# Fitting a minibinder to a hydrophobic, arginine-rich site

How can a small protein cover exposed hydrocarbon while accommodating the positive charges scattered through it? That is the problem posed by this site on an SGNH hydrolase-type esterase domain-containing protein, where leucines, valines and aromatic rings lie among arginines.

The target sequence is: MVTQQHPWSRYVAIGDSFTEGIGDPEPGVPGGHRGWADRVAEVLSRGTEDFAYANLAIRGRLIQQIIDEQVEPALELRPDLITISAGGNDVIRPRTDPDEISARFEYAIERLGRDRATIVIFTGVDVGFSPVFRGIRGKVAIYNENLRAIAQKHDCIVADQWALAEIQDQRMWDRDRLHLNALGHHEVARMVLRALNVENDLEPMKPEPLPDRSWRQARTQDLSWAREYLVPWVIRRIRHQSSGDFITAKRPDAGPYALPAAEAAEAGVHGADASRPQRG

The starting 66-residue minibinder is: PPPELLKYSKKERDAILEERDIERLIELLPILIMYIDKAEAGDTTEEVLTQLMDAINEYAYVLFFN

Computed backbone of the complex, before any changes:
């Protein structure tokens, strides 16, 4: 495995379900979800012997909750690299003002910058491909412009999810149509490592082709999605509940990242690795 | 915002509109479930599936686009 040396030794990720890794289940890792942030930490851990990683992100969190619950704990872990993704859950709610959301985001950036850590922020995804979310595309674009202005003012690195064409493909999203799947998280990790200018061996991953489907088959898939995901989501909205209520961070302390079993086998002894689905 | 709400503060308007959205979701939820149940029982005519998509679009509008 070839990984360029990099300047960071302590990485703290904060945010919501995107950063927690929802959509990318992995039973053997803390919290049961891997996600893009664990993949980034894995790569960075190869470039530094004593690399430490924490992930404080919790699904469902609004920007103010992230500020109130994650910013000071993140600083107490003494990171030199911070990723923050926040405001997506705010932007998707009716009647929220992207100018107000971004003002709160800037407050978070001012606090996180106290010790001169490298800060990476994320633009929101271009939802133009999504029948459900394309109606808020303009609101996302306004939020992204505000985030880019904040990044320029505060010398943050922009991980440009808006421009990541690979995830404008339904095959990169979980069955819930809301969260990236493992392939989507892999491509986000590659995007983040490019933004950090860290060379690595992560290959582009091609999803399997979708079979052709009739109009009727497509509507039947929409039915399954509505039963499994939309109905519970509406019920939670009616009950004023969040998916993150009573959940704690998957990696609350900064510590070493354990290598995946498949990679540990490659690093130690020649083993057959036939489990990888495909390479680009 | 709706014209009849302009006499209220933004905070008051948002609370009124949230309550209206919740009431609408409560009214529509049994309709969504009814069409899901029909389709799962094998009643997958174009009419049933079109009504399901109309319900889904109405929910997306209430959830995201006010």

All structures and changes in binding described here are computed rather than measured. Each step is compared with the template, meaning the best design so far, which begins as the starting sequence.

## L63E

Is the L63E variant predicted to be worse at binding than the template? Yes, worse. Leu63, in binder helix 2, rests against target Arg237. Glutamate keeps that contact and adds a salt bridge, but binder Asp21 loses its own bridge to Arg237, and binder Phe65 leaves target Ile136. The new acid may simply compete for an arginine that already has partners.

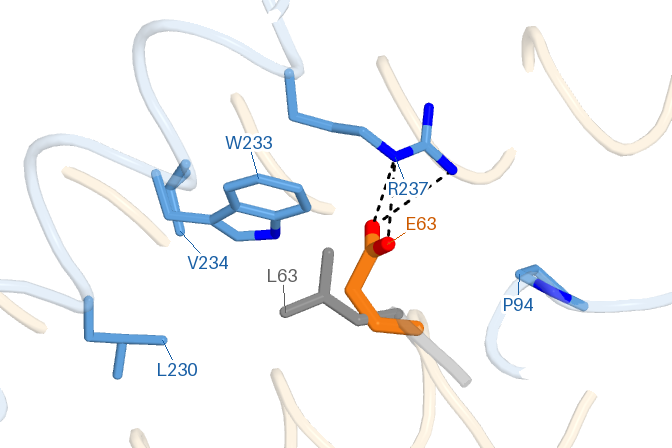
L63E, with the old side chain gray, the new one orange, and target Pro94, Leu230, Trp233, Val234 and Arg237 blue. Only one of the repeated predictions is pictured each time, with dashes for its possible hydrogen bonds; the text follows the consensus of the predictions, so the two can differ.

## L25F

Does L25F weaken the modelled interaction? Yes, greatly. Leu25, in binder helix 1, nestles among target Val234, Arg237 and Ile238. The variant cannot be placed reliably, so its contacts offer no explanation. Phenylalanine may fit poorly in this particular template.

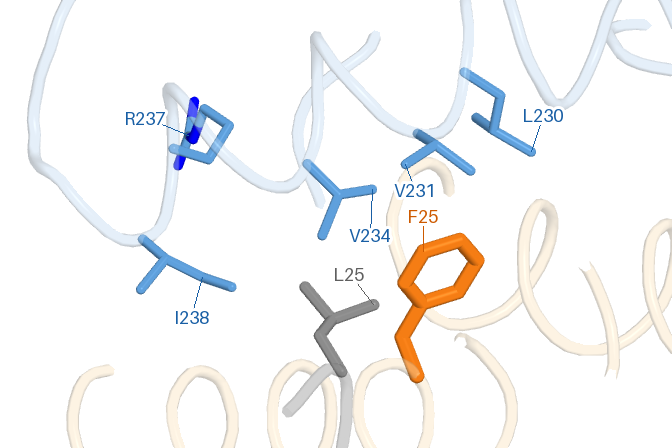
L25F beside target Leu230, Val231, Val234, Arg237 and Ile238.

## I26Y+L32S

With I26Y+L32S, would you expect a stronger or weaker binder? Weaker, by prediction. In helix 1, Ile26 meets target Ile238 and Leu32 meets target Val231, whereas the variant yields no trustworthy arrangement. A bulky tyrosine or a small, polar serine could each disturb hydrophobic packing, but their effects cannot be separated.

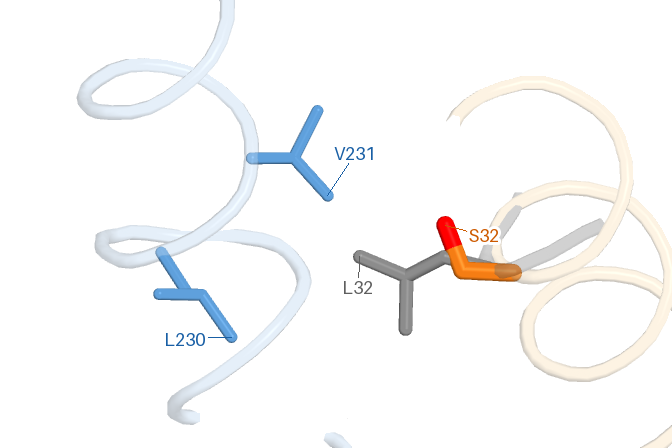
L32S near target Leu230 and Val231.

## E18D

Does E18D make this a weaker binder in the model? No, predicted binding is about the same. Glu18, in helix 1, forms salt bridges with target Arg95 and Arg237. The shorter aspartate reaches only Arg95, and binder Asp21 also lets go of Arg237, suggesting that these links to Arg237 are dispensable here. The starting design remains the template.

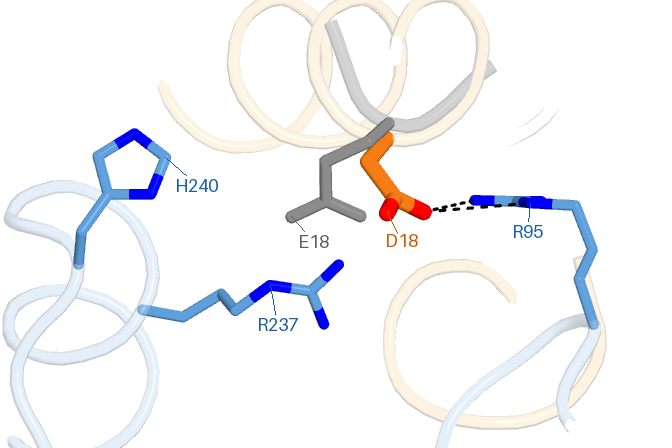
E18D with target Arg95, Arg237 and His240.

## L52G

Is the L52G variant expected to bind worse than the template? No, it is predicted to be far better. Leu52, in helix 2, lies against target Leu223, which glycine hardly reaches. Binder Ile56 now engages target Asp222 and Leu223, and binder Leu63 gains target Val234. Meanwhile, binder Leu32 and Ala39 lose target Val231 and Leu223, respectively.

Glycine usually destabilizes a helix, but removing the side chain plausibly lets this one settle more favorably against the target. L52G enters the template.

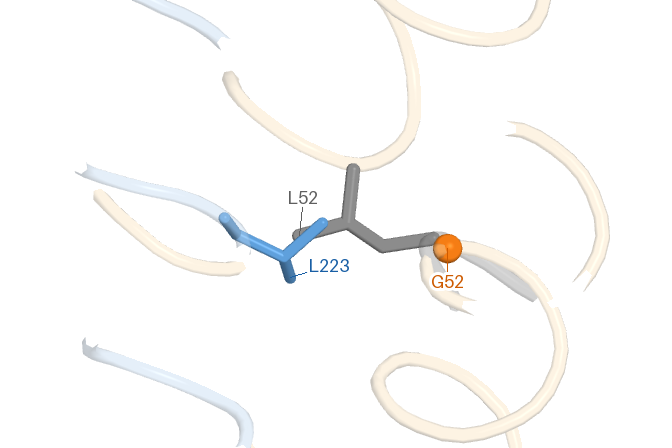
L52G opposite target Leu223.

## A60I+F65V

Does A60I+F65V weaken the computed interaction? No, the predicted interaction tightens. In helix 2, Ala60 only grazes target Val132, while isoleucine makes full contact with that hydrophobic loop residue. Binder Phe65 covers target Gly135 and Ile136, and valine retains only Gly135. Binder Glu40 also loses its packing against target Arg227.

Filling the space beside Val132 is an appealing explanation, although neither substitution is tested alone. Both are carried forward.

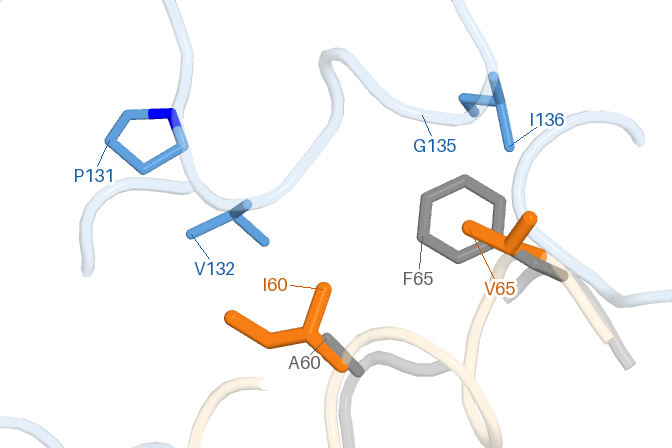
A60I+F65V with target Pro131, Val132, Gly135 and Ile136.

## E46F

Would E46F give a stronger or weaker predicted binder? Neither; it is comparable. Glutamate and phenylalanine at this helix 2 position both lean on target Trp215. Binder Thr50 gains contact with that tryptophan, while binder Asn66 loses a backbone hydrogen bond to target Arg95. Pairing aromatic rings brings no evident net benefit, and the template keeps Glu46.

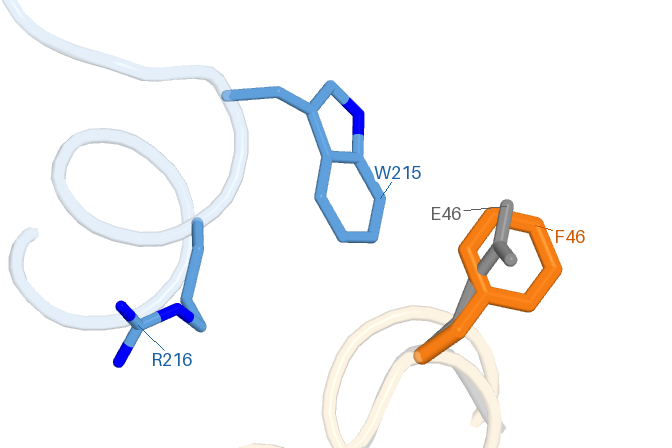
E46F beside target Trp215 and Arg216.

## Y35W+E46V

Does Y35W+E46V make a weaker binder by prediction? No, computed binding is essentially unchanged. Position 35, in helix 1, only brushes target Leu223 with either ring. Binder Val46 touches target Trp215, as glutamate and phenylalanine do, so that contact appears undemanding about side-chain chemistry. Neither substitution is kept.

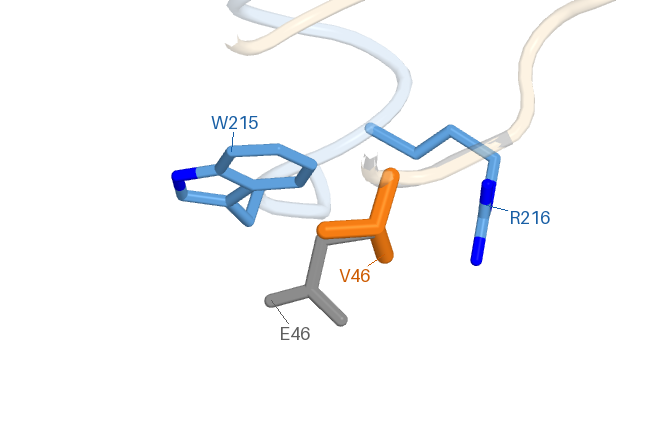
E46V beside target Trp215 and Arg216.

## I33K

Is the I33K variant modelled as worse at binding than the template? No, they are comparable. Ile33, in helix 1, skims target Arg227, and lysine instead skims target Val231. Binder Asp37 loses its salt bridge to Arg227, but binder Glu40 gains packing there and binder Tyr59 reaches target Leu230. These shifts may offset one another, and Ile33 stays.

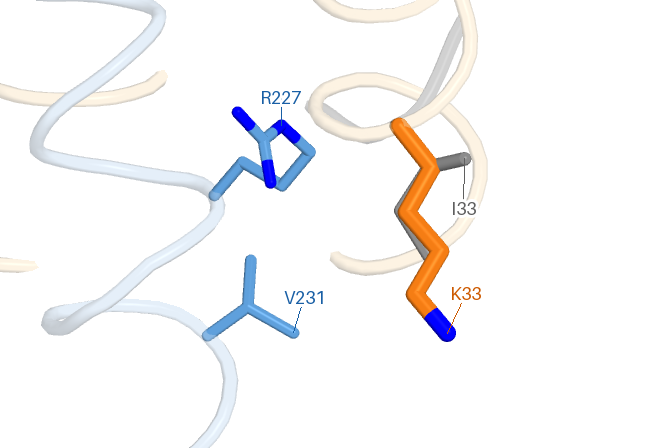
I33K near target Arg227 and Val231.

## L25Y

Does L25Y weaken the predicted interaction? No, it is essentially unaffected. Tyrosine keeps leucine's contacts with target Arg237 and Ile238 but gives up Val234. Binder Glu18 loses its bridges to target Arg95 and Arg237, and binder Ile22 parts from Arg237.

The L25F result therefore cannot mean that rings never fit here. The hydroxyl may matter, or the intervening template changes may make room, but the contacts do not settle it. Leu25 is retained.

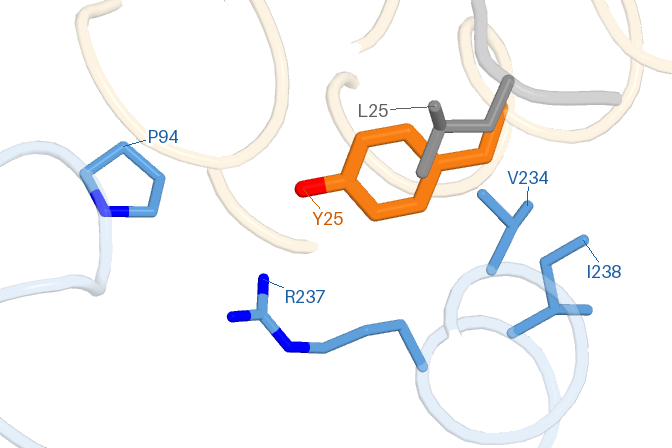
L25Y among target Pro94, Val234, Arg237 and Ile238.

## D37K

If D37K is made, would you expect a stronger or weaker binder? Neither; the prediction is much as before. Asp37, in helix 1, pairs with target Arg227, whereas lysine finds no lasting partner on the target. Binder Glu40 gains packing against that arginine, which may cushion the charge reversal. The template is unchanged.

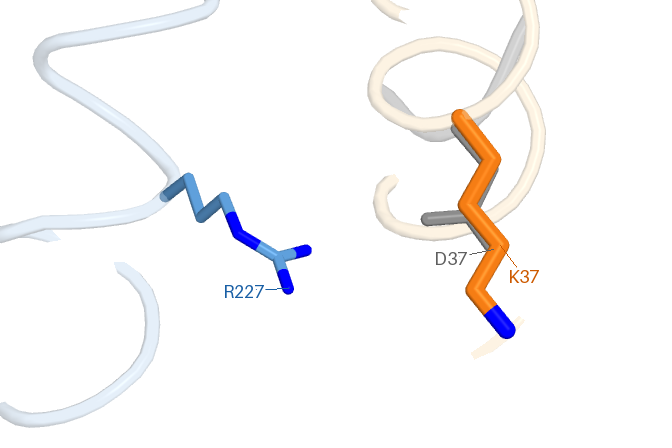
D37K near target Arg227.

## Y59I

Does Y59I make this a weaker binder in the model? No, it is predicted to be stronger. Tyr59, in helix 2, contacts target Val234, while isoleucine sits against target Leu230. Binder Leu29, Leu32 and Ile33 gain target Val234, Ala226 and Val231, respectively, although binder Leu63 loses Val234.

The smaller aliphatic side chain seems to let helix 1 fit more closely along the target's hydrophobic face. Y59I joins the template.

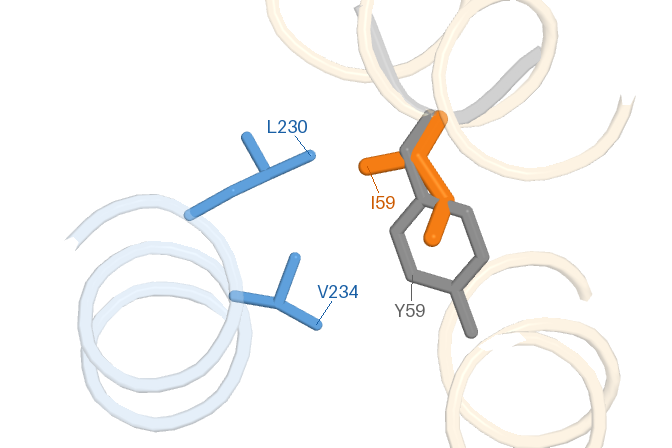
Y59I with target Leu230 and Val234.

## L25P

Is the L25P variant computed to bind worse than the template? Yes, worse. Leucine's contacts with target Val234, Arg237 and Ile238 shrink to a glancing touch on Val234. Binder Glu18 loses its bridges to target Arg95 and Arg237, and binder Asp21 also loses Arg237. Proline lacks a backbone amide hydrogen, so it probably distorts helix 1 as well as covering less surface. Leu25 stays.

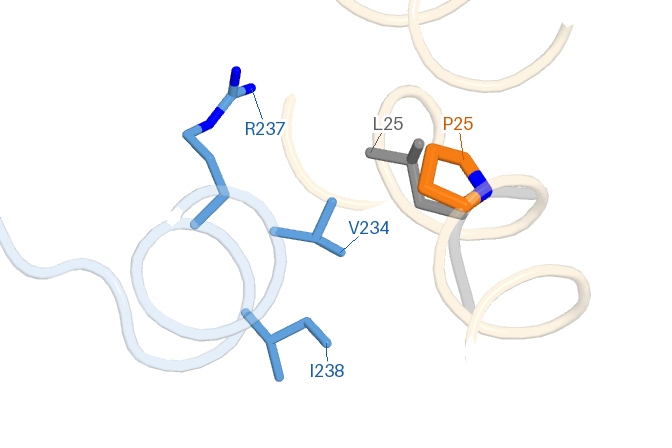
L25P facing target Val234, Arg237 and Ile238.

## D14N+V62L

Does D14N+V62L weaken the modelled interaction? No, it is about the same. Position 14, in helix 1, lies against target Arg95 with or without its charge. Position 62, in helix 2, remains at the fringe of target Pro94 and Arg237. Binder Glu40 gains packing with target Arg227, while binder Leu25, Leu32 and Ile56 lose target Arg237, Ala226 and Asp222, respectively. The pair is not adopted.

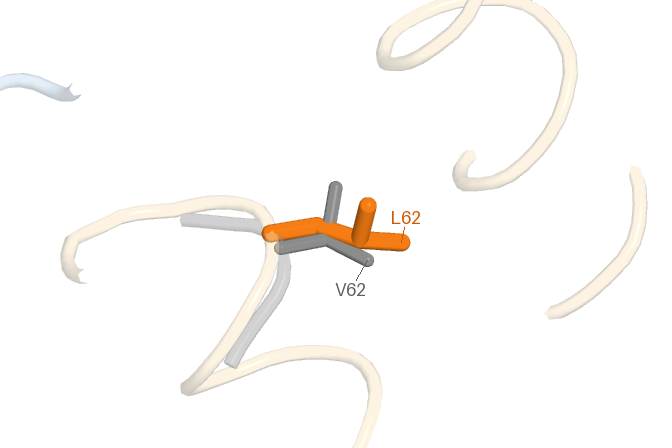
V62L, with no target residue close enough to be drawn.

## L29V

Would L29V give a stronger or weaker predicted binder? Neither; it is comparable to the template. Leu29, in helix 1, spans target Val231 and Val234, and the shorter valine keeps only Val234. Binder Glu40 and Leu63 gain packing with target Arg227 and Val234, while binder Leu25 and Leu32 lose target Arg237 and Ala226. Contacts appear to be redistributed at little cost, and Leu29 remains.

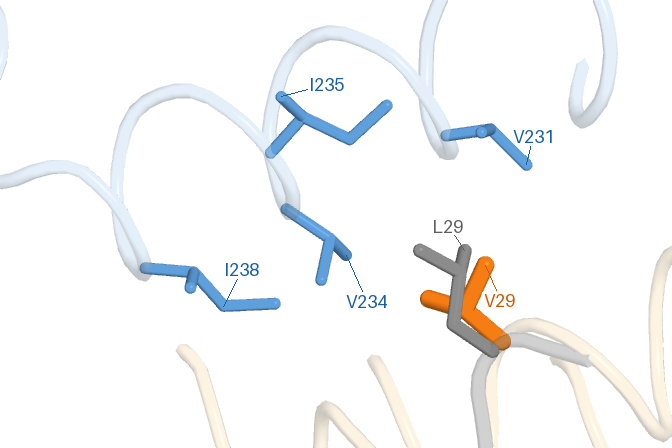
L29V near target Val231, Val234, Ile235 and Ile238.

## What this target wants from a binder

The best design, L52G+Y59I+A60I+F65V, is predicted to bind far better than the start and has a confidently modelled interface.

Its sequence is: PPPELLKYSKKERDAILEERDIERLIELLPILIMYIDKAEAGDTTEEVLTQGMDAINEIIYVLFVN

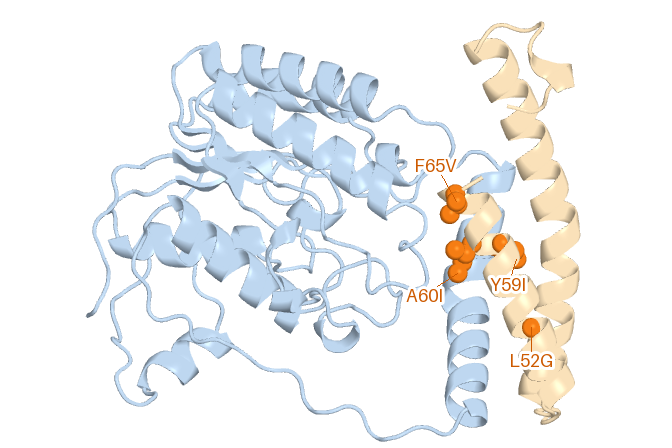
The final complex, with the target pale blue, the binder pale orange, and side chains that differ from the start as orange spheres.

The predictions favor an aliphatic face against the target's helical stretch from Leu223 to Ile238, supplied by binder Ile22, Leu25, Ile26, Leu29, Leu32, Ile33, Ile36, Ile56 and Ile59. Fit appears to matter more than bulk, with glycine preferred to leucine at 52 and isoleucine to tyrosine at 59. At the target loop around Val132, binder Phe64 provides an aromatic contact, and Ile60 and Val65 are favored as a pair.

Binder Glu18 and Asp21 meet target Arg95 and Arg237, while binder Asp37 and Glu40 meet target Arg227, though not every salt bridge seems necessary. Binder positions 18, 29, 33, 37 and 46 tolerate the replacements tried.

The predictions argue against an acid at binder position 63, proline at 25 and the I26Y+L32S pair. Aromatic rings at 25 range from comparable to far worse, which leaves leucine as the safest modelled choice there.